Interviewer: The target is UPF0235 protein ACD_30C00047G0016, from bacteria.

Target sequence: MKISVSAKPKSKKEFIKKLKDFSYSVAVKEEAKEGRANEAVIKALSEYFNIPKSEIKIVTGLSFKQKIIELPLTEKEIKEIEDSKILQPRLIP

Starting nanobody, numbered sequentially along the chain: QVQLQESGGGLVQAGGSLRLSCTTSGFTTKLLVDSWFRQAPGEEREFVGEIRLSDGTTRYADSVKGRFTISRDNAKNTFYLQMNSLKTEDTAVYYCARGFARRPYGNAEYYFPWGQGTQVTVSS

Here is the predicted structure of the unmutated complex.
């Protein structure tokens, strides 16, 4: 399914922030030069959703901060992943 | 971010046993499988087996059925590959990997992330 992404290149910290259902802000350290920030956004989403980078496609917005990205996940799967991140046990024994 | 780390590899005689461990970190959901692959020199990664997080069911490649067993300790976020009756053809780098249970199993392209691998060498 498609998600909305607001990319923030040249950030001091890398992070993903859920803005609302199926909408994310993605901060990356890479510059907004063609390809670099986009590759970093795909890598960040790959790690966030636990999916291979090759299955993440920028559908629109290759040259813009506002992007539409195709994920190999259903709406239900995305919601379940988000819920499990909230409920993830702490690593404190 | 989800991270996987293998341990327990080494040198073992044919007919022997070895147990591999894979420690996982990051989010966990019933959508996932925890999997073992292996790669011999000059070959592609070969599926060994996996365990479904939703219900603990396992599946194995035909070449290892009856000899290898996968189990998971949810409290430790660790899963294991118990290898018995080892053969020289089991010599490989063993990788743990994570996938989605609804995806076709055994195709390495559908698994992410991967561990760094641990060498298992079976001597005759």
């Amino acid at each position: 399914m498609k998600i909305s992404v607001s990319a923030k290149p040249k950030s001091k910290k890398e992070f993903i922030k859920k803005l609302k259902d199926f909408s994310y802000s993605v901060a990356v350290k890479e510059e907004a030069k063609e390809g670099r920030a986009n590759e970093a956004v795909i890598k960040a989403l790959s790690e966030y959703f636990n999916i291979p980078k090759s299955e993440i496609k920028i559908v629109t917005g290759l040259s813009f901060k506002q992007k539409i990205i195709e994920l190999p996940l259903t709406e239900k799967e995305i919601k379940e992943i988000e819920d499990s991140k909230i409920l993830q046990p702490r690593l404190i024994p | 971010q989800v991270q996987l780390q293998e341990s327990g590899g080494g040198l073992v005689q044919a007919g022997g046993s070895l147990r591999l461990s894979c420690t996982t970190s990051g989010f966990t959901t019933k959508l996932l499988v925890d999997s073992w692959f292996r790669q011999a020199p000059g070959e592609e990664r070969e599926f060994v087996g996996e365990i479904r997080l939703s219900d603990g069911t396992t599946r194995y490649a035909d070449s290892v059925k009856g000899r290898f067993t996968i189990s998971r300790d949810n409290a430790k976020n660790t899963f294991y590959l118990q290898m018995n009756s080892l053969k020289t053809e089991d010599t490989a780098v063993y990788y743990c990997a994570r996938g989605f249970a609804r995806r076709p199993y055994g195709n390495a392209e559908y698994y992410f992330p991967w561990g760094q691998g641990t060498q298992v060498t079976v001597s005759s």

Designer: All the structures and outcomes here are computed predictions, and none is confirmed by experiment.

Interviewer: True or false: with F27L, the nanobody no longer binds as well as the starting design, our baseline.

Designer: True, it is predicted to bind far less well. Phe27, in the binder's CDR1, rests against the target's Phe49, Asn50, Ile81 and Lys85, and its backbone hydrogen-bonds to Gln88. With leucine, no reliable bound arrangement emerges, which suggests that this patch needs a broad aromatic side chain.

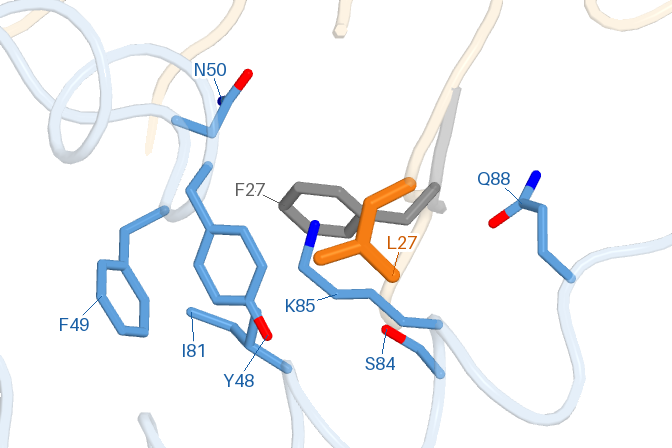
F27L overlaid on the baseline pose, with the old side chain gray, the new one orange, and target residues including Phe49, Asn50 and Ile81 blue. Dashes in these pictures mark polar contacts in a single prediction; the discussion ignores those that don't recur across predictions.

Interviewer: Tell me plainly whether F100Y together with F112G helps or harms binding.

Designer: It harms predicted binding severely. In CDR3, Phe100 touches the target's Ile51, Leu73 and Ile81, while Phe112 covers its Glu47, Asn50, Ile51 and Pro52. The double mutant cannot be placed with confidence. Glycine removes a whole ring, but this design alone cannot assign the blame.

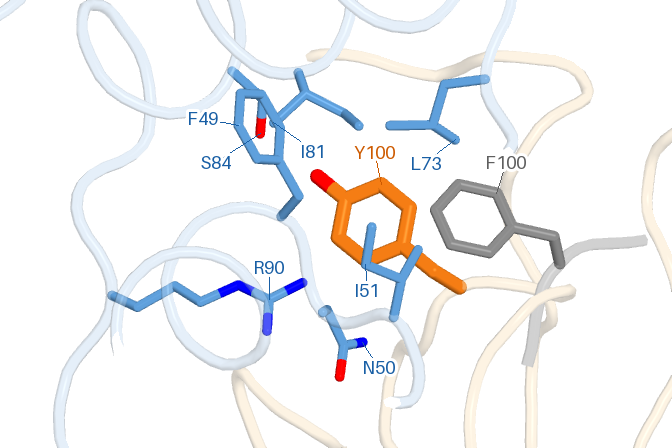
F100Y among target residues including Ile51, Leu73 and Ile81.

Interviewer: True or false: Y111K strengthens binding.

Designer: False; modelled binding gets much weaker, with no dependable pose. The binder's Tyr111, in CDR3, only grazes the target's Pro52, so contacts don't explain the loss. The ring may help shape its own loop.

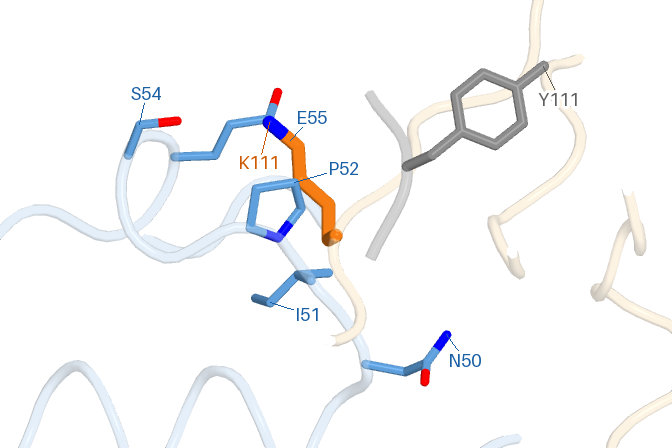
Y111K overlaid on the baseline pose, near target Pro52, Ser54 and Glu55.

Interviewer: Does the F112N variant bind more tightly than the baseline?

Designer: No, far less tightly in the prediction. The binder gives up the ring lying across the target's Glu47, Asn50, Ile51 and Pro52, and its placement becomes uncertain. Asparagine is probably too small and polar to cover that surface.

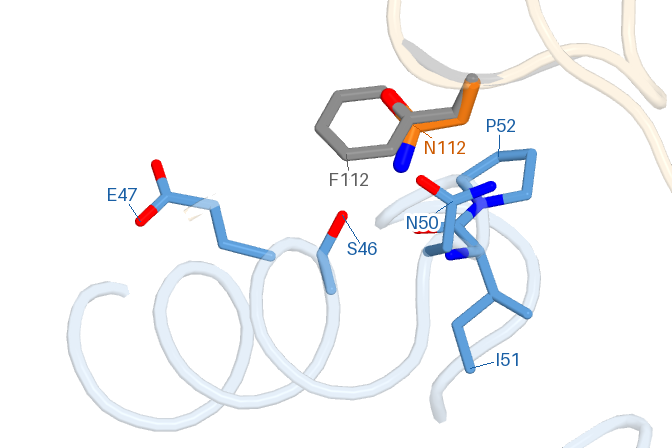
F112N overlaid on the baseline pose, beside target Glu47, Asn50, Ile51 and Pro52.

Interviewer: After F27W and T28I together, does binding go down?

Designer: No, predicted binding goes up instead, and this becomes the baseline. In CDR1, Trp27 keeps the packing against the target's Phe49, Asn50, Ile81 and Lys85. Thr28 only brushes the target's Ser84 and Gln88, whereas Ile28 leans on its Leu91. Two hydrogen bonds disappear, from the binder's position 27 backbone to target Gln88 and from its Thr29 to target Glu80. Extra nonpolar surface may outweigh them, though I can't credit either mutation alone.

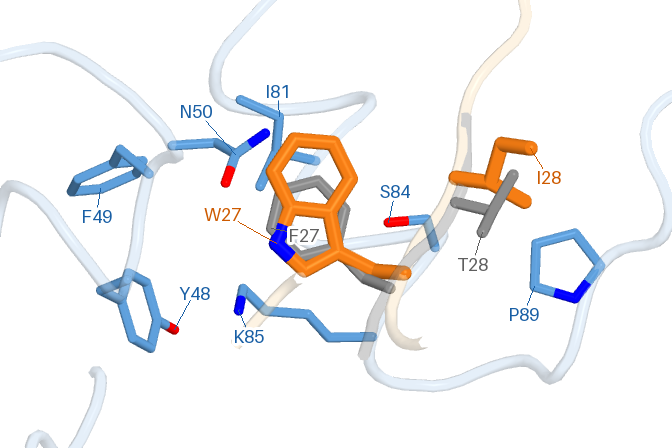
F27W and T28I, with target residues including Phe49, Asn50, Ile81 and Lys85.

Interviewer: True or false: with R102T, binding falls short of this new baseline.

Designer: True, it is expected to bind less well. Arg102, in CDR3, lies against the target's Glu77, forms a salt bridge with it, and hydrogen-bonds to the backbone of target Pro72. Threonine makes only a hydrogen bond to Glu77, and the binder's Pro113 also loses touch with target Asn50. Arginine's reach and positive charge both seem useful, and it stays.

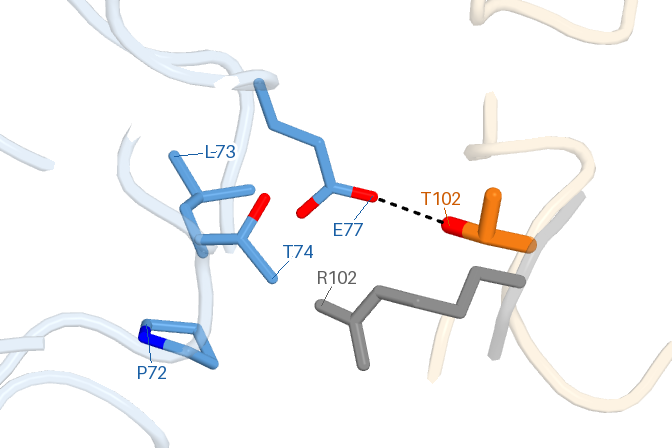
R102T beside target Pro72, Leu73, Thr74 and Glu77.

Interviewer: Does P113H help or harm?

Designer: It harms computed binding greatly. Pro113, in CDR3, sits against the target's Asn50, and with histidine there is no convincing complex. Proline restricts the backbone, so it may also hold the binder's neighbouring Phe112 in position.

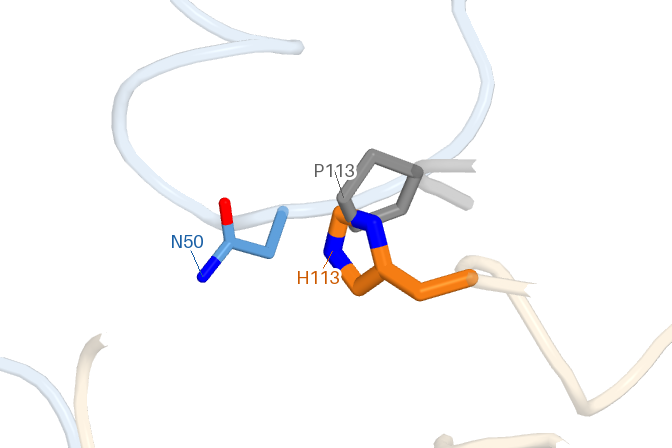
P113H next to target Asn50.

Interviewer: True or false: P113L, at the same position, strengthens binding.

Designer: False; predicted binding is much weaker. The proline's contact with target Asn50 again gives way to an uncertain pose. Since a nonpolar replacement also fails, I infer that proline's particular shape matters.

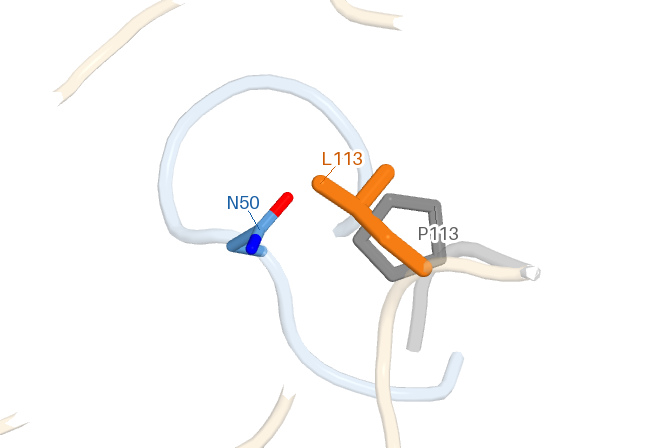
P113L overlaid on the baseline pose, next to target Asn50.

Interviewer: With F100Y as the only new mutation, does the nanobody bind more tightly than the baseline?

Designer: Yes, it is predicted to bind more tightly, and the mutation carries forward. In the baseline, Phe100 contacts the target's Leu73 and Ile81. Tyrosine keeps both, adds Ile51, and hydrogen-bonds to the backbone of target Phe49. Its hydroxyl apparently finds a polar partner at the edge of a hydrophobic patch. That points to F112G as the trouble in the earlier pair, although the baseline differs.

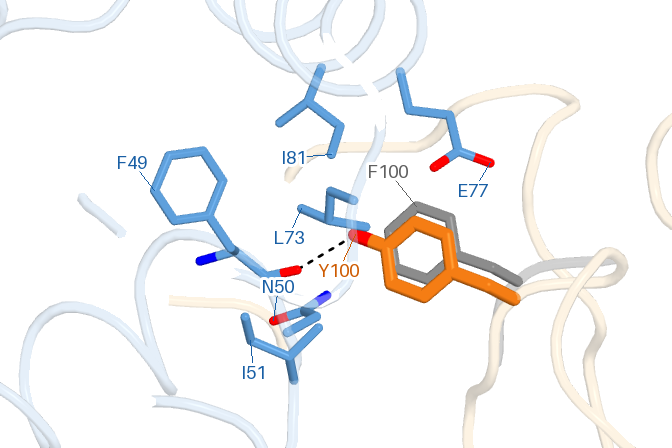
F100Y with target residues including Phe49, Ile51, Leu73 and Ile81.

Interviewer: After T29N and F112Q together, does binding drop?

Designer: Yes, modelled binding drops sharply. In the baseline, Thr29 of CDR1 touches the target's Glu80, and the binder's Phe112 spans target Ser46, Glu47, Asn50, Ile51 and Pro52. The variant has no trustworthy pose. Putting a polar amide in place of the ring echoes F112N, which makes F112Q a likely cause, but T29N could contribute too.

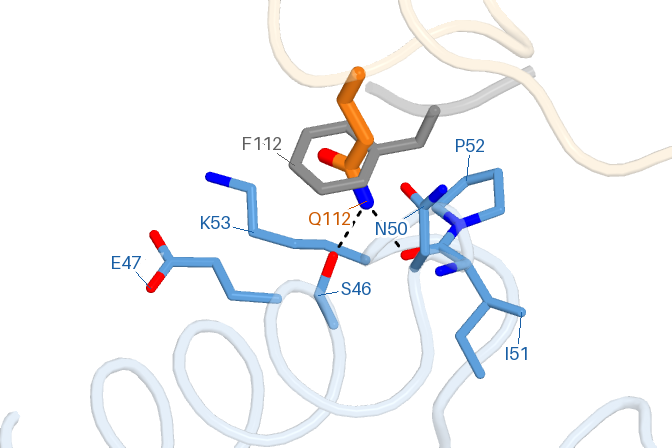
F112Q beside target residues including Ser46, Glu47, Ile51 and Pro52.

Interviewer: True or false: with R102Y, the nanobody no longer binds as well as the baseline.

Designer: True, it is predicted to bind far less well. Tyrosine preserves the hydrogen bond to the target's Pro72 backbone and lies against its Leu73 and Glu77, but the salt bridge is gone. So is the contact between binder Pro113 and target Asn50. Threonine shares both losses, which suggests that neutral contacts can't replace the charge pair. The contacts don't show why tyrosine costs more than threonine.

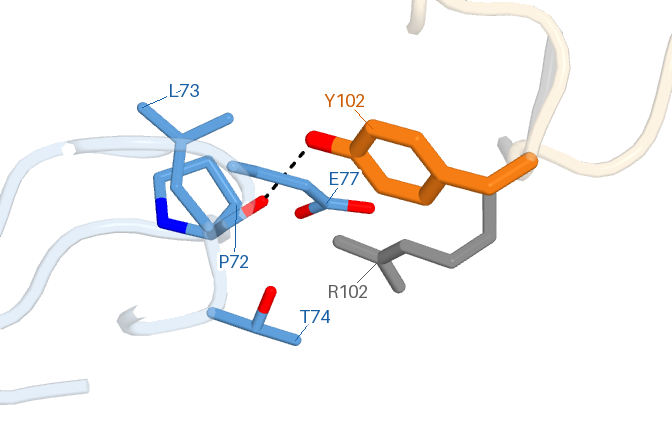
R102Y beside target Pro72, Leu73, Thr74 and Glu77.

Interviewer: Tell me plainly whether L32F helps or harms.

Designer: It helps predicted binding, and Phe32 joins the baseline. Leu32, in CDR1, makes no consistent contact with the target, whereas phenylalanine reaches the target's Asn50. The larger, flat side chain probably fills space beside that asparagine, which the binder's Trp27, Phe112 and Pro113 already touch. An amide is polar, but it is also planar and can rest well against a ring.

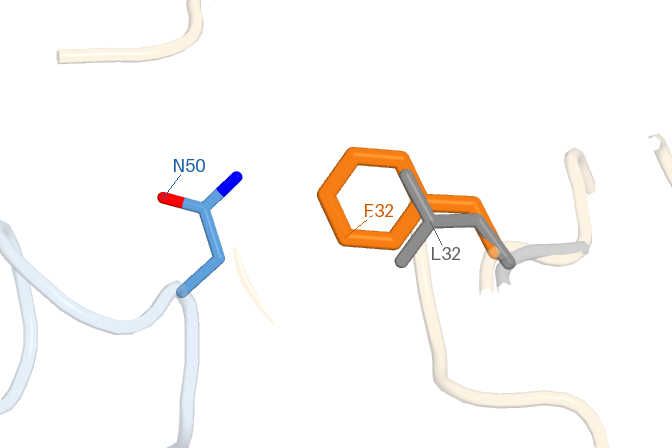
L32F next to target Asn50.

Interviewer: True or false: W27P combined with P113A strengthens binding.

Designer: False; computed binding gets much weaker. The binder loses both the tryptophan that covers target Phe49, Asn50, Ile81 and Lys85 and the proline beside Asn50, and no clear complex results. A proline at position 27 might also distort CDR1. Both positions are sensitive to single mutations, so either change could account for the loss.

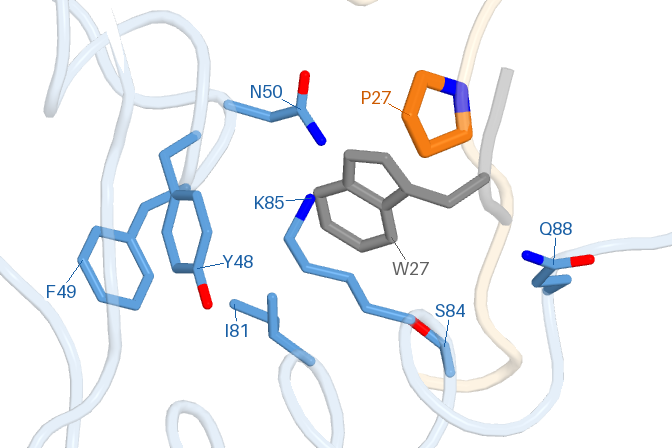
W27P among target residues including Phe49, Asn50, Ile81 and Lys85.

Interviewer: Does the design with L31I and Y100H bind more tightly than the baseline?

Designer: No, it is expected to bind less tightly. In CDR1, Leu31 touches the target's Glu77 and Glu80, while isoleucine touches Glu77 and Ile81. His100 hydrogen-bonds to target Glu77, but gives up tyrosine's bond to the Phe49 backbone and its packing against Ile51, Leu73 and Ile81. The binder's Arg98 gains packing and a hydrogen bond with target Asn50, evidently without making up the difference. I suspect the lost hydrophobic contact at position 100, though neither mutation is isolated.

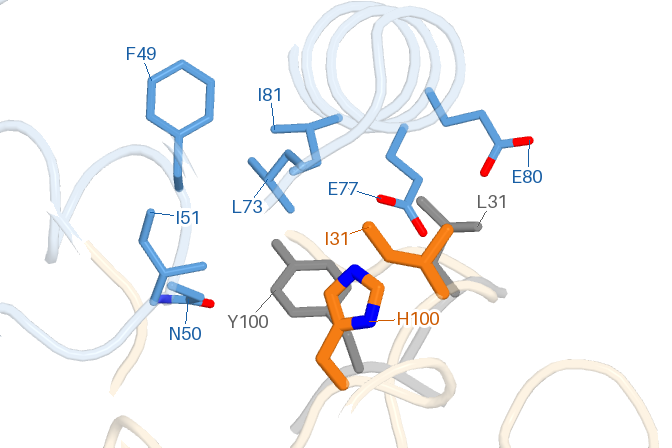
Y100H and L31I, with target residues including Ile51, Leu73, Glu77 and Ile81.

Interviewer: After F32S and F112M together, does binding go down?

Designer: Yes, it goes down steeply in the prediction. Two binder rings vanish: Phe32 from target Asn50, and Phe112 from target Glu47, Asn50, Ile51 and Pro52. Where the nanobody sits becomes unclear. Methionine is nonpolar but flexible, and may be a poor substitute for a flat ring, although the serine could be responsible instead.

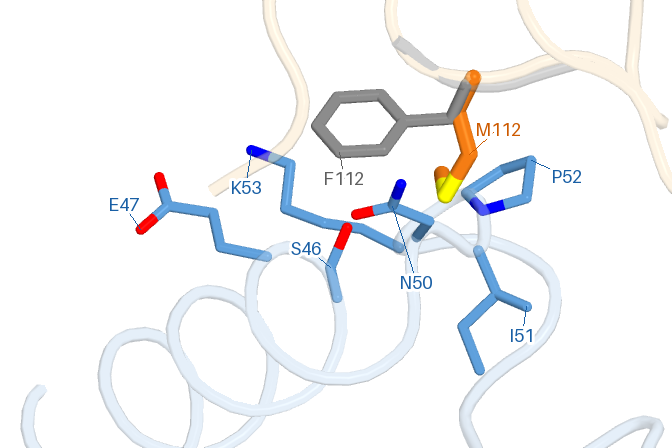
F112M overlaid on the baseline pose, near target Glu47, Asn50, Ile51 and Pro52.

Interviewer: True or false: with T29H, binding falls short of the baseline.

Designer: True, modelled binding is far weaker, and the pose is unreliable. In this baseline, the binder's Thr29 only skims the target's Glu80 and Ser84, so its contacts don't account for so large an effect. Histidine might crowd the target's helix or alter the shape of CDR1.

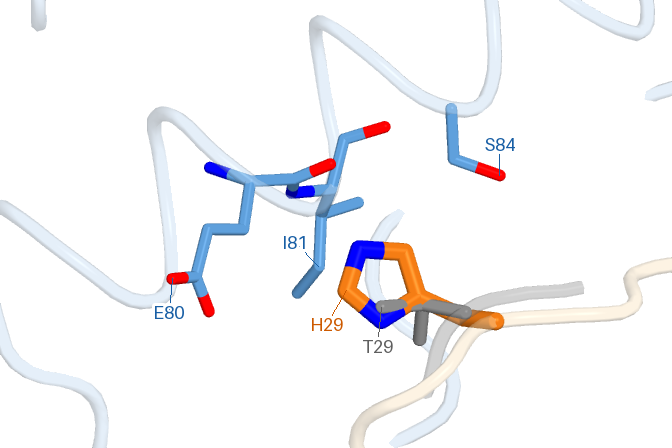
T29H near target Glu80, Ile81 and Ser84.

Interviewer: Does F32S by itself help or harm?

Designer: It harms predicted binding badly. The binder's Phe32 rests on target Asn50, while serine makes no lasting contact with the target. Leucine also misses that contact and ranks below phenylalanine, so the ring's reach seems to matter. Because F32S is so costly alone, its pairing with F112M tells us little about methionine.

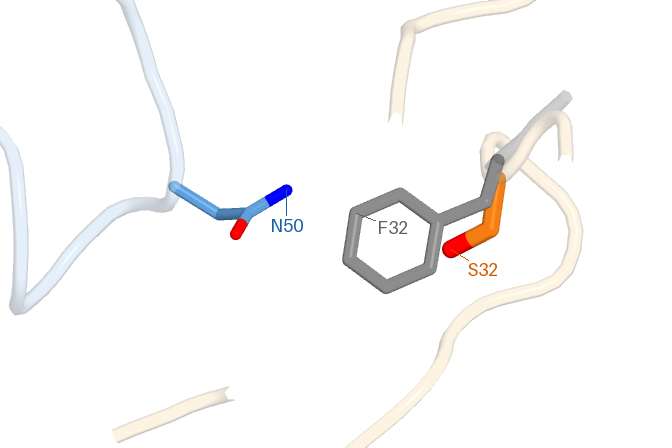
F32S next to target Asn50.

Interviewer: True or false: F112Y strengthens binding.

Designer: False; computed binding is essentially unchanged, and the baseline keeps Phe112. Tyrosine still covers the target's Asn50, Ile51 and Pro52, loses the contact with Glu47, and gains no hydrogen bond. The ring appears to do the work here. Unlike at position 100, the added hydroxyl finds no partner on the target.

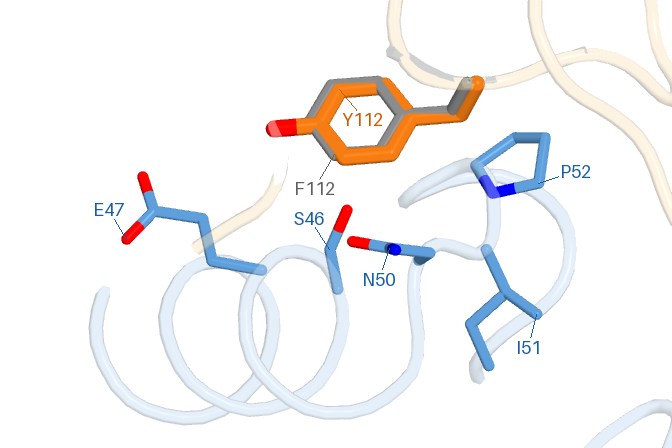
F112Y beside target Ser46, Glu47, Asn50, Ile51 and Pro52.

Interviewer: Which design comes out best overall?

Designer: The one carrying F27W, T28I, L32F and F100Y. It is predicted to bind far better than the starting nanobody, and its interface is modelled with confidence.

Final sequence: QVQLQESGGGLVQAGGSLRLSCTTSGWITKLFVDSWFRQAPGEEREFVGEIRLSDGTTRYADSVKGRFTISRDNAKNTFYLQMNSLKTEDTAVYYCARGYARRPYGNAEYYFPWGQGTQVTVSS

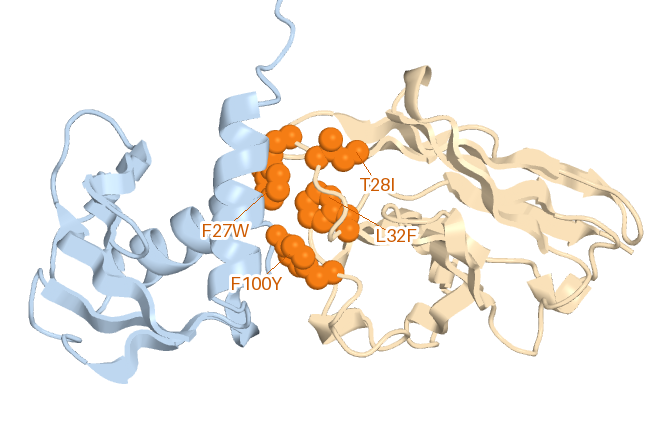
The whole final complex, with the target pale blue, the binder pale orange, and the side chains that differ from the start as orange spheres.

Interviewer: What does this target want from a binder?

Designer: The predictions favor aromatic rings gathered around the target's Phe49, Asn50, Ile51 and Ile81. In CDR1, that means a large ring at position 27, best as tryptophan paired with Ile28, and phenylalanine at 32 to reach target Asn50. In CDR3, tyrosine at 100 both covers a hydrophobic patch and hydrogen-bonds to the target's backbone, while position 112 takes phenylalanine or tyrosine about equally well, followed by proline at 113.

They also favor positive charge opposite the target's glutamates. The binder's Arg102 pairs with target Glu77, and both neutral replacements do worse. Its Arg103 pairs with target Glu55, although no mutation here tests that contact.

The changes to avoid, according to these predictions, are trading the interface rings for smaller side chains, removing the charge at 102, and replacing Pro113. Light contact is no guarantee that a position is free to change, either: the binder's Thr29 and Tyr111 hardly touch the target, yet T29H and Y111K each weaken predicted binding greatly.